# Fitting a nanobody to a Methylomonas DUF6985 protein

A site that sets lysines beside exposed leucines poses a chemical problem: a binder must cover hydrophobic surface while leaving charged groups with water or a partner. This partly helical site belonged to a DUF6985 domain-containing protein from an unclassified Methylomonas, and the binder was a nanobody (VHH).

Target sequence: MLEINQIRVDDDVLSSVINETFLSDSKKIDIFIEAERFDNIDAEVSRFLDAVNYFISHKEGIEKLVIDKAFEYYCDNVLTKKLLYEQVFEITIDPLSLAEEVGRLIRLVKIYIDLETDCPSNMGLSFDCYWDPEHGLGIKLRNLNECEIGGRYCFSIKSHE

Starting nanobody: QVQLVESGGRLVQTGGSLRLSCAASGDTSNIDFIGWFRQAPGKEREFVAAIDLDDGYTYYADSVAGRFTISRDNAKNTVALQMNSLKPEDTAIYYCAAEVLEDDGEVTVYWGQGTQVTVSS

The two are predicted to dock like this:
């Protein structure tokens, strides 16, 4: 669990690093966590802690959702662009026999937390991915049953006008 | 079935600019990307630039990055390649290609007939 002294407070950003396994069957990795600040540091720190500890506590459920969604995306959006990815990045794009195999093709790098809501499950997950090292993969969670997927820059953590 | 027609290839001087167009027609609703490839005499066909039609991301070969720009005309099924700072090494037949997801889940690649670009020194 994250403790308050592990949160870095800058002018515009709250940040931390946690060390956890995610989708990997091997070693813990560093996962960077960020949230944009807006006006109330005490409430912001509390929401940041709640969201990070939500992630740690529900990691298995989040992993299952990520695998299901990333596998669906791979089948529907990556395999169908085989020529593009292979030509641009000089890689091989193959079908996957099992959904969990997609977990070896992506690596969680960063979590974006939305401090404007009191909803700890509302977060953006940013991945490096095998098929598109330039644009990566992004998954925005609303809860353990509902998410959105796109490139790493598809995260909208804030509703700005 | 998809048809691709390239246009705009011609003779230009080193340092000049040229704009190629690729028009897609037929059953274009399932085109996943449109790209440009080129083939110089005695060489294999090589990738130049592409645009992913789902997310709008663009991709460039290292040899053309910063000089060429690929764009899509949203009102037309047309993709353009703006080529600036042309070099003799850019001399080639330029082909556009489209990757189409067919109804049976298979992916088919369609090629245009090519347009000749010649850069004189």
């Amino acid at each position: 669990m994250l403790e308050i002294n592990q949160i870095r407070v800058d002018d515009d950003v709250l940040s931390s690093v946690i060390n956890e396994t995610f989708l990997s069957d091997s070693k813990k990795i560093d996962i960077f966590i960020e949230a944009e600040r807006f006006d109330n540091i005490d409430a912001e720190v509390s929401r940041f802690l709640d969201a990070v500890n939500y992630f740690i506590s529900h990691k298995e459920g989040i992993e299952k959702l990520v695998i299901d969604k990333a596998f669906e995306y791979y089948c529907d959006n990556v395999l169908t662009k085989k020529l593009l990815y292979e030509q641009v990045f000089e890689i091989t794009i193959d079908p996957l026999s099992l959904a969990e195999e997609v977990g070896r093709l992506i690596r969680l790098v960063k979590i974006y937390i939305d401090l404007e809501t009191d909803c700890p499950s509302n977060m953006g997950l940013s991945f490096d991915c095998y098929w598109d090292p330039e644009h990566g993969l992004g998954i925005k969670l609303r809860n353990l049953n509902e998410c959105e997927i796109g490139g790493r820059y598809c995260f909208s953590i804030k509703s700005h006008e | 079935q998809v048809q691709l027609v390239e246009s705009g290839g011609r003779l230009v001087q080193t340092g000049g600019s040229l704009r190629l167009s690729c028009a897609a027609s037929g059953d274009t609703s399932n085109i996943d990307f449109i790209g440009w490839f080129r083939q110089a005499p005695g060489k294999e066909r090589e990738f130049v630039a592409a645009i992913d039609l789902d997310d709008g991301y663009t991709y460039y070969a290292d040899s053309v990055a910063g000089r060429f720009t690929i764009s899509r005309d949203n009102a037309k099924n047309t993709v353009a390649l703006q080529m600036n700072s042309l070099k003799p090494e850019d001399t080639a037949i330029y082909y556009c290609a489209a990757e189409v997801l067919e109804d049976d889940g298979e992916v088919t690649v369609y090629w245009g007939q090519g347009t000749q670009v010649t850069v004189s020194s």

Residues are numbered sequentially along each chain, without an antibody numbering scheme. All structures and effects described here are unverified predictions from a structural model. Each candidate was made by mutating the parent sequence, meaning the best nanobody so far, and was compared with it.

## 1. p.Val109Leu

The binder's Val109, in CDR3, lay against target Leu83. The model predicted that p.Val109Leu should bind more avidly than the parent sequence, and the mutation was carried forward.

Leu109 only grazed Leu83, and binder Phe33 lost that contact. However, binder Val107 reached target Lys82 and Leu83, and binder Glu99 gained a hydrogen bond to the Leu84 backbone. The benefit probably came from the loop settling differently.

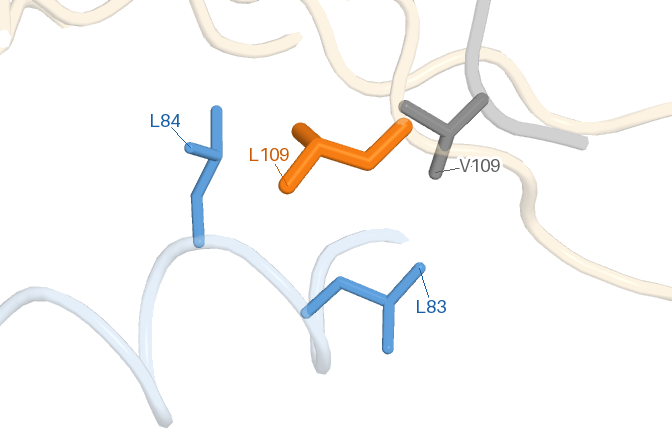
The p.Val109Leu site near target Leu83 and Leu84, with the old side chain gray, the new one orange and target residues blue. Only one of the repeated predictions is pictured each time, with dashes for its possible hydrogen bonds; the description keeps to bonds found in a majority of the models.

## 2. p.Tyr57Ser and p.Leu101Tyr

Binder Tyr57 (CDR2) rested on target His135, and Leu101 (CDR3) on target Thr80. The model estimated that these mutations greatly diminished binding, so they were dropped.

Both replacements kept those partners, while binder Val107 lost target Lys82. Serine may have covered the histidine poorly, or tyrosine may have displaced CDR3; the pairing left this unresolved.

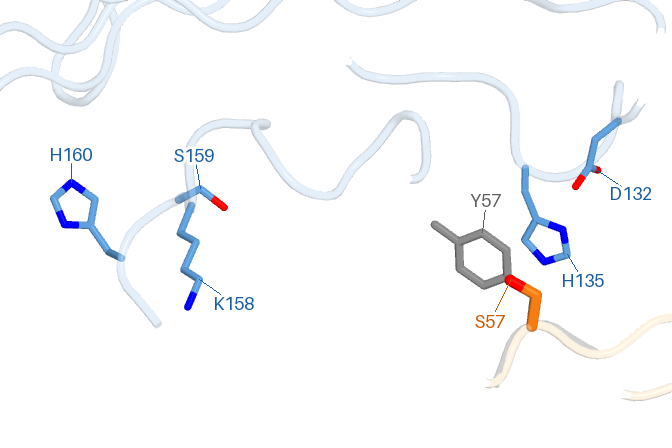
The p.Tyr57Ser site, with target residues including Asp132 and His135.

## 3. p.Asp32Leu and p.Val107Pro

Binder Asp32 (CDR1) touched target Lys81, while Val107 (CDR3) contacted target Thr80, Lys82 and Leu83. Checked in silico, the pair looked like an upgrade, and this candidate became the parent sequence.

Leu32 kept Lys81 and added Thr80, and Pro107 retained the valine's partners. Leucine plausibly suited the hydrocarbon portions of lysine and threonine, while proline may have stiffened the loop. This comparison could not divide the credit.

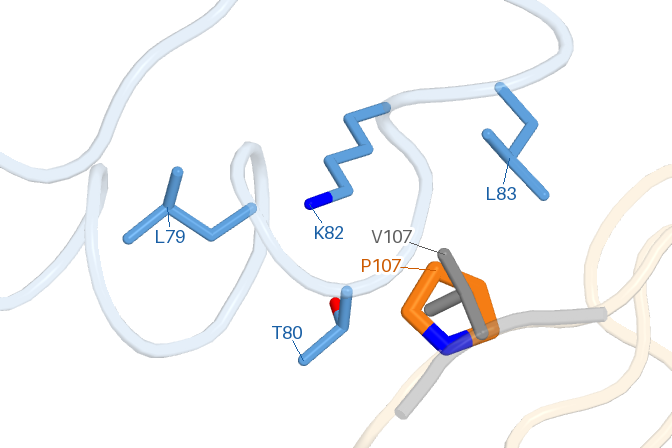
The p.Val107Pro site beside target Leu79, Thr80, Lys82 and Leu83.

## 4. p.Tyr59Trp

Binder Tyr59 (CDR2) packed against target Val88, Phe89, Asp132 and His135, and hydrogen-bonded to Asp132. Predicted binding of the p.Tyr59Trp variant was far weaker than that of the parent sequence, which was retained.

Tryptophan added contact with target Glu134 and a hydrogen bond to His135 but left Val88, and binder Leu109 lost target Leu84. The larger ring apparently traded hydrophobic packing for polar contacts that did not compensate.

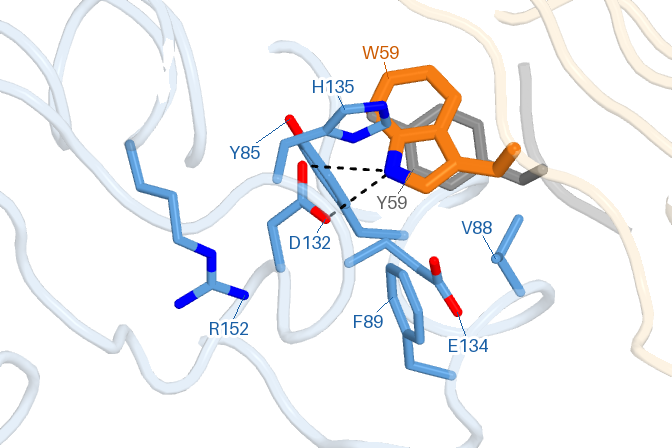
The p.Tyr59Trp site among target residues including Val88, Phe89, Asp132, Glu134 and His135.

## 5. p.Asp54Ser and p.Tyr59Arg

In the binder's CDR2, Asp54 formed a salt bridge with target Lys81, and Tyr59 spanned target Val88, Phe89, Asp132 and His135. Compared with the parent sequence, this candidate showed a large loss of predicted affinity and was discarded.

No reliable bound arrangement emerged. Removing the charge opposite Lys81 or the ring against Val88 and Phe89 could each have been responsible.

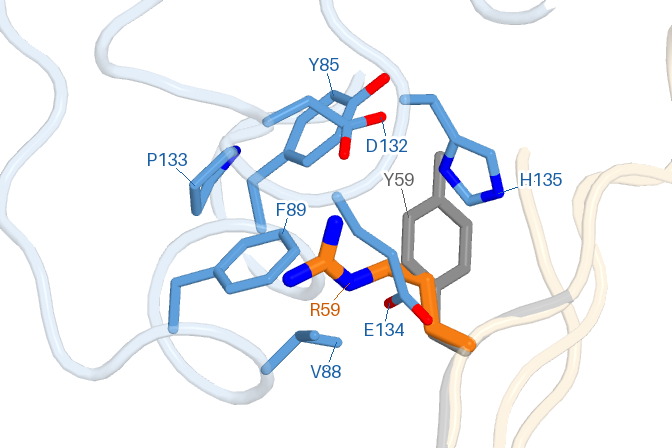
The p.Tyr59Arg site, with the variant laid onto the earlier design's pose near target Val88, Phe89, Asp132 and His135.

## 6. p.Gly35Phe and p.Tyr57Leu

Binder Gly35 (CDR1) just brushed target Leu84, and Tyr57 lay on target His135. The double mutant was expected to bind far less avidly than the parent sequence and was set aside.

The model could not place it with confidence. Phenylalanine may have been too large for a glycine's space, although losing the ring against His135 was also a possible cause.

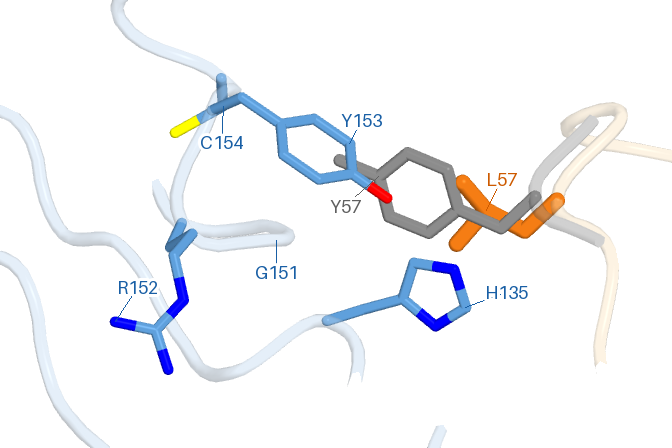
The p.Tyr57Leu site, with target residues including His135 and Gly151.

## 7. p.Ile34Met and p.Glu99Leu

Binder Ile34 (CDR1) scarcely reached target Leu84. Glu99 (CDR3) contacted target Lys81, Leu83 and Leu84 and hydrogen-bonded to the backbone from Lys82 through Leu84. The model estimated that these mutations sharply diminished binding, and neither was kept.

The binding geometry was uncertain. Leucine might have covered backbone polar groups without satisfying them, or methionine might have disturbed the packing beneath CDR1.

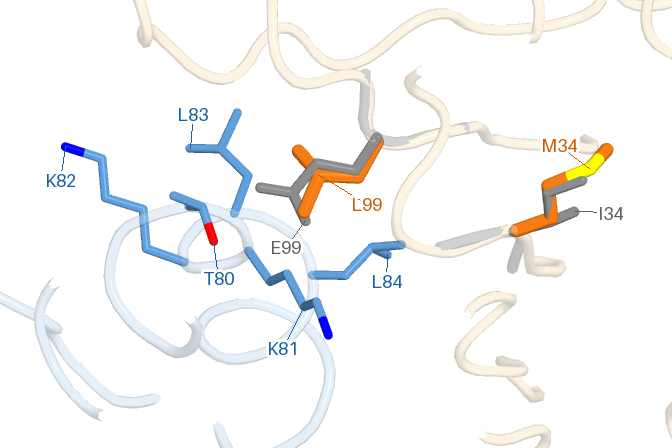
The p.Glu99Leu and p.Ile34Met variant laid onto the earlier design's pose, beside target Thr80 through Leu84.

## 8. p.Pro107Tyr

Binder Pro107 nestled against target Thr80, Lys82 and Leu83. In silico, p.Pro107Tyr looked like a major downgrade, so proline stayed.

No trustworthy complex was obtained. Since both valine and proline had fitted here, the aromatic side chain was probably too bulky.

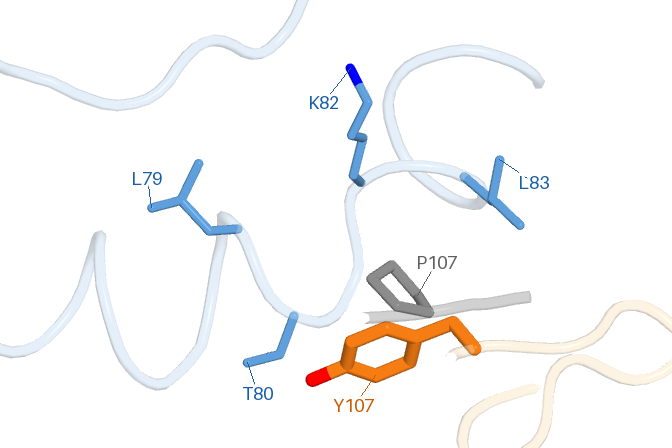
The p.Pro107Tyr site next to target Leu79, Thr80, Lys82 and Leu83.

## 9. p.Tyr57Trp and p.Pro107Trp

Binder Tyr57 covered target His135, and Pro107 met target Thr80, Lys82 and Leu83. Modelled binding of this variant was much weaker than that of the parent sequence, which remained unchanged.

Its placement was again unreliable. The result fitted a size limit at position 107, leaving the effect of Trp57 unknown.

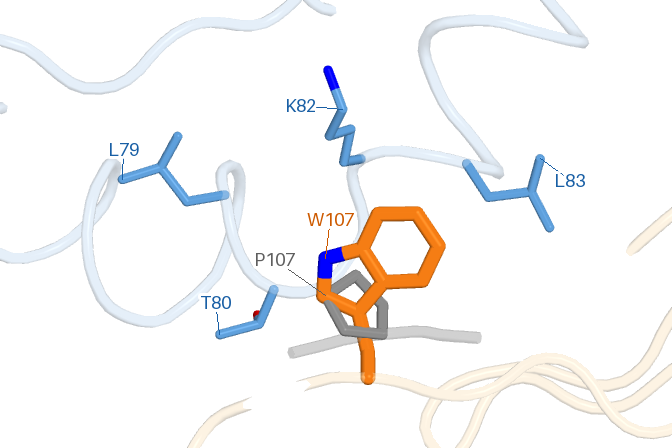
The p.Pro107Trp site facing target Leu79, Thr80, Lys82 and Leu83.

## 10. p.Leu32Asn and p.Pro107Val

Binder Leu32 lay across target Thr80 and Lys81, and Pro107 touched target Thr80, Lys82 and Leu83. Relative to the parent sequence, the candidate lost predicted affinity and was not adopted.

Asn32 kept Lys81 and hydrogen-bonded to the Thr80 backbone, while Val107 no longer reached Thr80. Contacts shifted elsewhere too: binder Phe33 left target Lys81 and Tyr85, and binder Asp52 and Tyr59 replaced Phe37 against target Leu84. The new hydrogen bond apparently did not offset lost packing or rigidity.

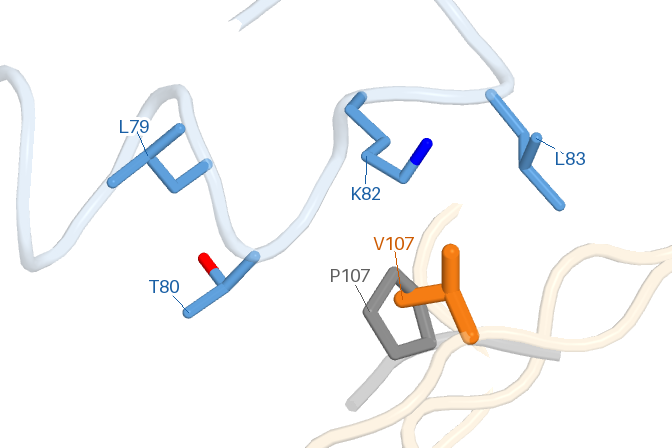
The p.Pro107Val site alongside target Leu79, Thr80, Lys82 and Leu83.

## 11. p.Phe33Ile and p.Tyr59Arg

Binder Phe33 (CDR1) contacted target Lys81, Leu84 and Tyr85, while Tyr59 joined target Val88 and Phe89 to Asp132 and His135. This candidate was predicted to bind much less avidly than the parent sequence and was dropped.

The model found no convincing way to dock it. Both mutations removed aromatic rings from hydrophobic surface, so either might have caused the loss.

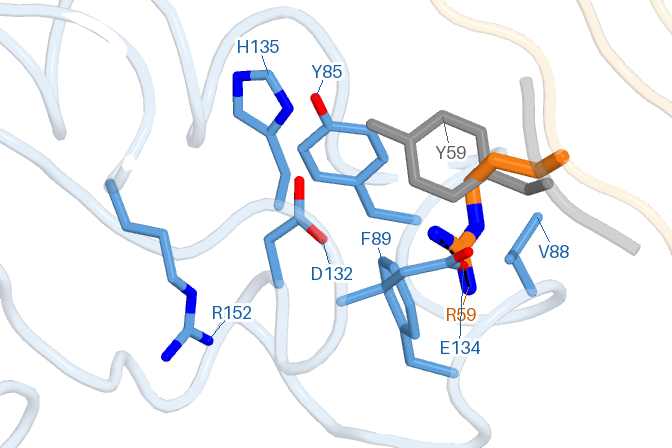
The p.Tyr59Arg site, with target residues including Val88, Phe89, Asp132 and His135.

## 12. p.Asp52Tyr and p.Glu106Asp

Binder Asp52 (CDR2) made a salt bridge with target Lys81, and Glu106 (CDR3) only skimmed target Lys82. The model estimated a steep fall in binding, so the parent sequence stood.

No dependable complex resulted. Replacing the lysine's charged partner with a bulky ring seemed the likelier cause, though neither mutation was tested alone.

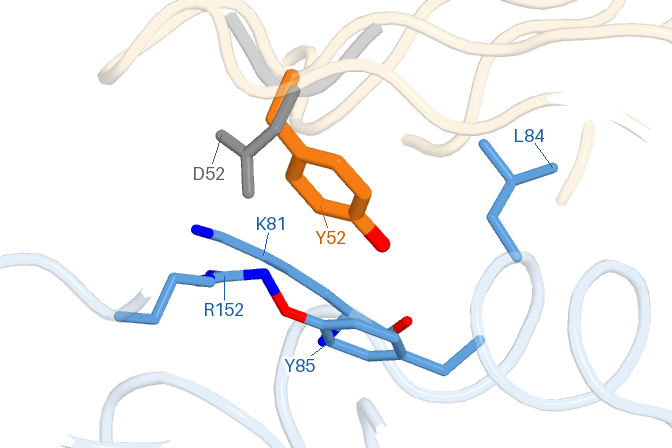
The p.Asp52Tyr site, with the variant laid onto the earlier design's pose near target Lys81, Leu84, Tyr85 and Arg152.

## 13. p.Asp55Asn and p.Glu99Gly

Binder Asp55 (CDR2) had no persistent target contact, whereas Glu99 packed against target Lys81, Leu83 and Leu84 and hydrogen-bonded to the nearby backbone. Checked in silico, the pair looked like an upgrade and was carried into the new parent sequence.

Neither replacement held a steady contact. Binder Tyr57 gained a hydrogen bond to the target Gly151 backbone, and Tyr59 reached target Leu84 as binder Phe37 left it. Binder Phe33 exchanged target Lys81 and Tyr85 for Leu83.

Glycine may have let the aromatic residues reseat and avoided the cost of burying a charge. Unlike leucine in candidate 7, it would not have pressed a nonpolar side chain against the target backbone. Asn55 could also have contributed.

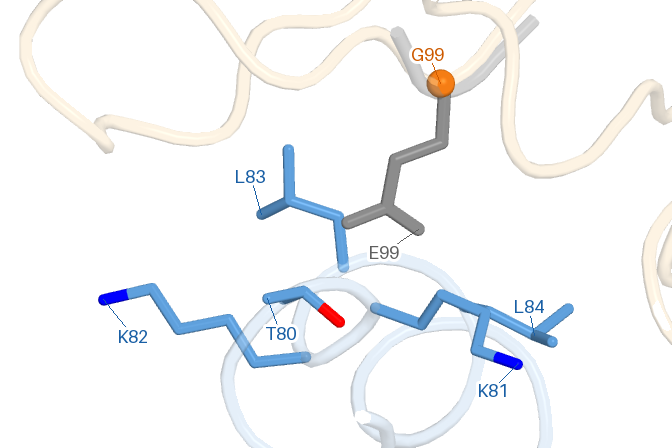
The p.Glu99Gly site beside target Thr80 through Leu84.

## 14. p.Phe33Leu and p.Leu101Asn

Binder Phe33 now covered target Leu83 and Leu84, and Leu101 rested on target Thr80. Computed binding of this variant was far weaker than that of the parent sequence, and it was discarded.

Leu33 retained only Leu84, and Asn101 hardly reached Thr80. Binder Tyr59 lost target Leu84 and Pro107 lost target Lys82. Thinner packing probably outweighed a new backbone hydrogen bond between binder Thr58 and target His135.

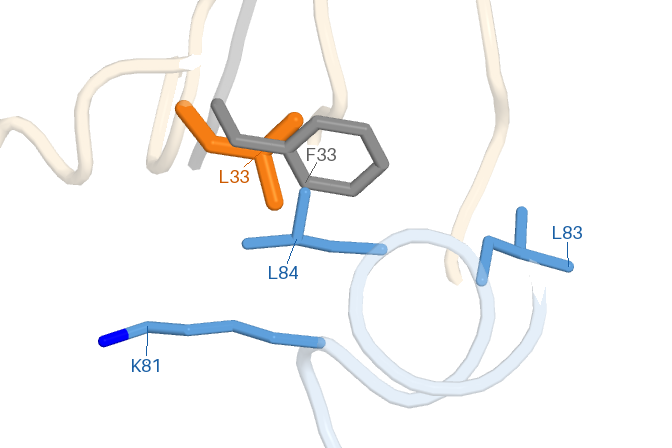
The p.Phe33Leu site near target Lys81, Leu83 and Leu84.

## 15. p.Pro107Val

In the current parent sequence, Pro107 lay against target Lys82 and Leu83. The candidate carrying p.Pro107Val showed a loss of predicted affinity, so proline was retained.

Valine touched Thr80 and Leu83 but not Lys82, and binder Leu101 lost target Thr80. This single mutation isolated proline's advantage in this background, which plausibly came from holding CDR3 in shape.

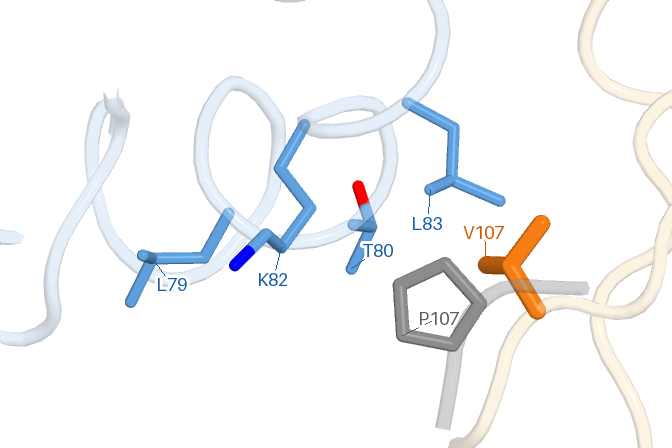
The p.Pro107Val site, with target Leu79, Thr80, Lys82 and Leu83.

## 16. p.Phe33Ile

Binder Phe33 spanned target Leu83 and Leu84. With p.Phe33Ile alone, the nanobody was expected to bind far less avidly than the parent sequence, and the mutation was dropped.

The model could not settle on a bound position. Consistent with candidates 11 and 14, hydrophobicity alone seemed insufficient here, and the broad, flat ring probably mattered.

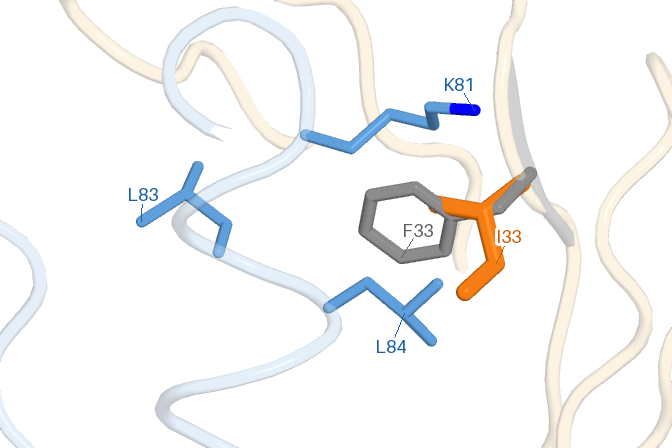
The p.Phe33Ile site, with the variant laid onto the earlier design's pose beside target Lys81, Leu83 and Leu84.

## What the predictions favored

The best design was candidate 13, carrying p.Asp32Leu, p.Asp55Asn, p.Glu99Gly, p.Val107Pro and p.Val109Leu. It had a confidently modelled interface and was predicted to bind far better than the starting nanobody.

Final nanobody: QVQLVESGGRLVQTGGSLRLSCAASGDTSNILFIGWFRQAPGKEREFVAAIDLDNGYTYYADSVAGRFTISRDNAKNTVALQMNSLKPEDTAIYYCAAGVLEDDGEPTLYWGQGTQVTVSS

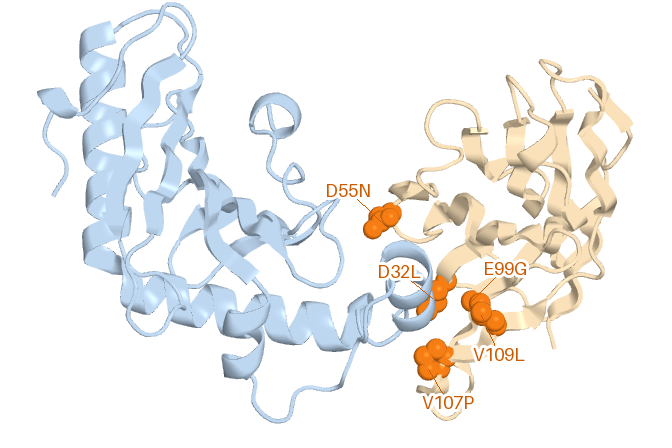
The whole final complex, with the target pale blue, the binder pale orange and side chains differing from the start as orange spheres.

The predictions favored aromatic cover for the target's hydrophobic patch: binder Phe33 on Leu83 and Leu84, and binder Tyr59 on Leu84, Val88 and Phe89, with a hydrogen bond to Asp132. Binder Tyr57 met target His135 and the Gly151 backbone. Framework Phe37 and Phe47, never varied, contacted target Gln87 and Val88.

Around the target's lysines, the favored binder kept Asp52 and Asp54 paired with Lys81, placed Leu32 and Leu101 against Thr80, and set the compact Pro107 against Lys82 and Leu83. It also had glycine at 99 and leucine at 109, which seemed to act indirectly. Apart from positions 33, 59, 107 and 109, the evidence came from paired mutations and was less certain.

The predictions argued against aliphatic replacements at binder position 33, tryptophan at 59 and large aromatic side chains at 107. More tentatively, they discouraged arginine at 59, filling position 35 and removing either acidic partner of target Lys81.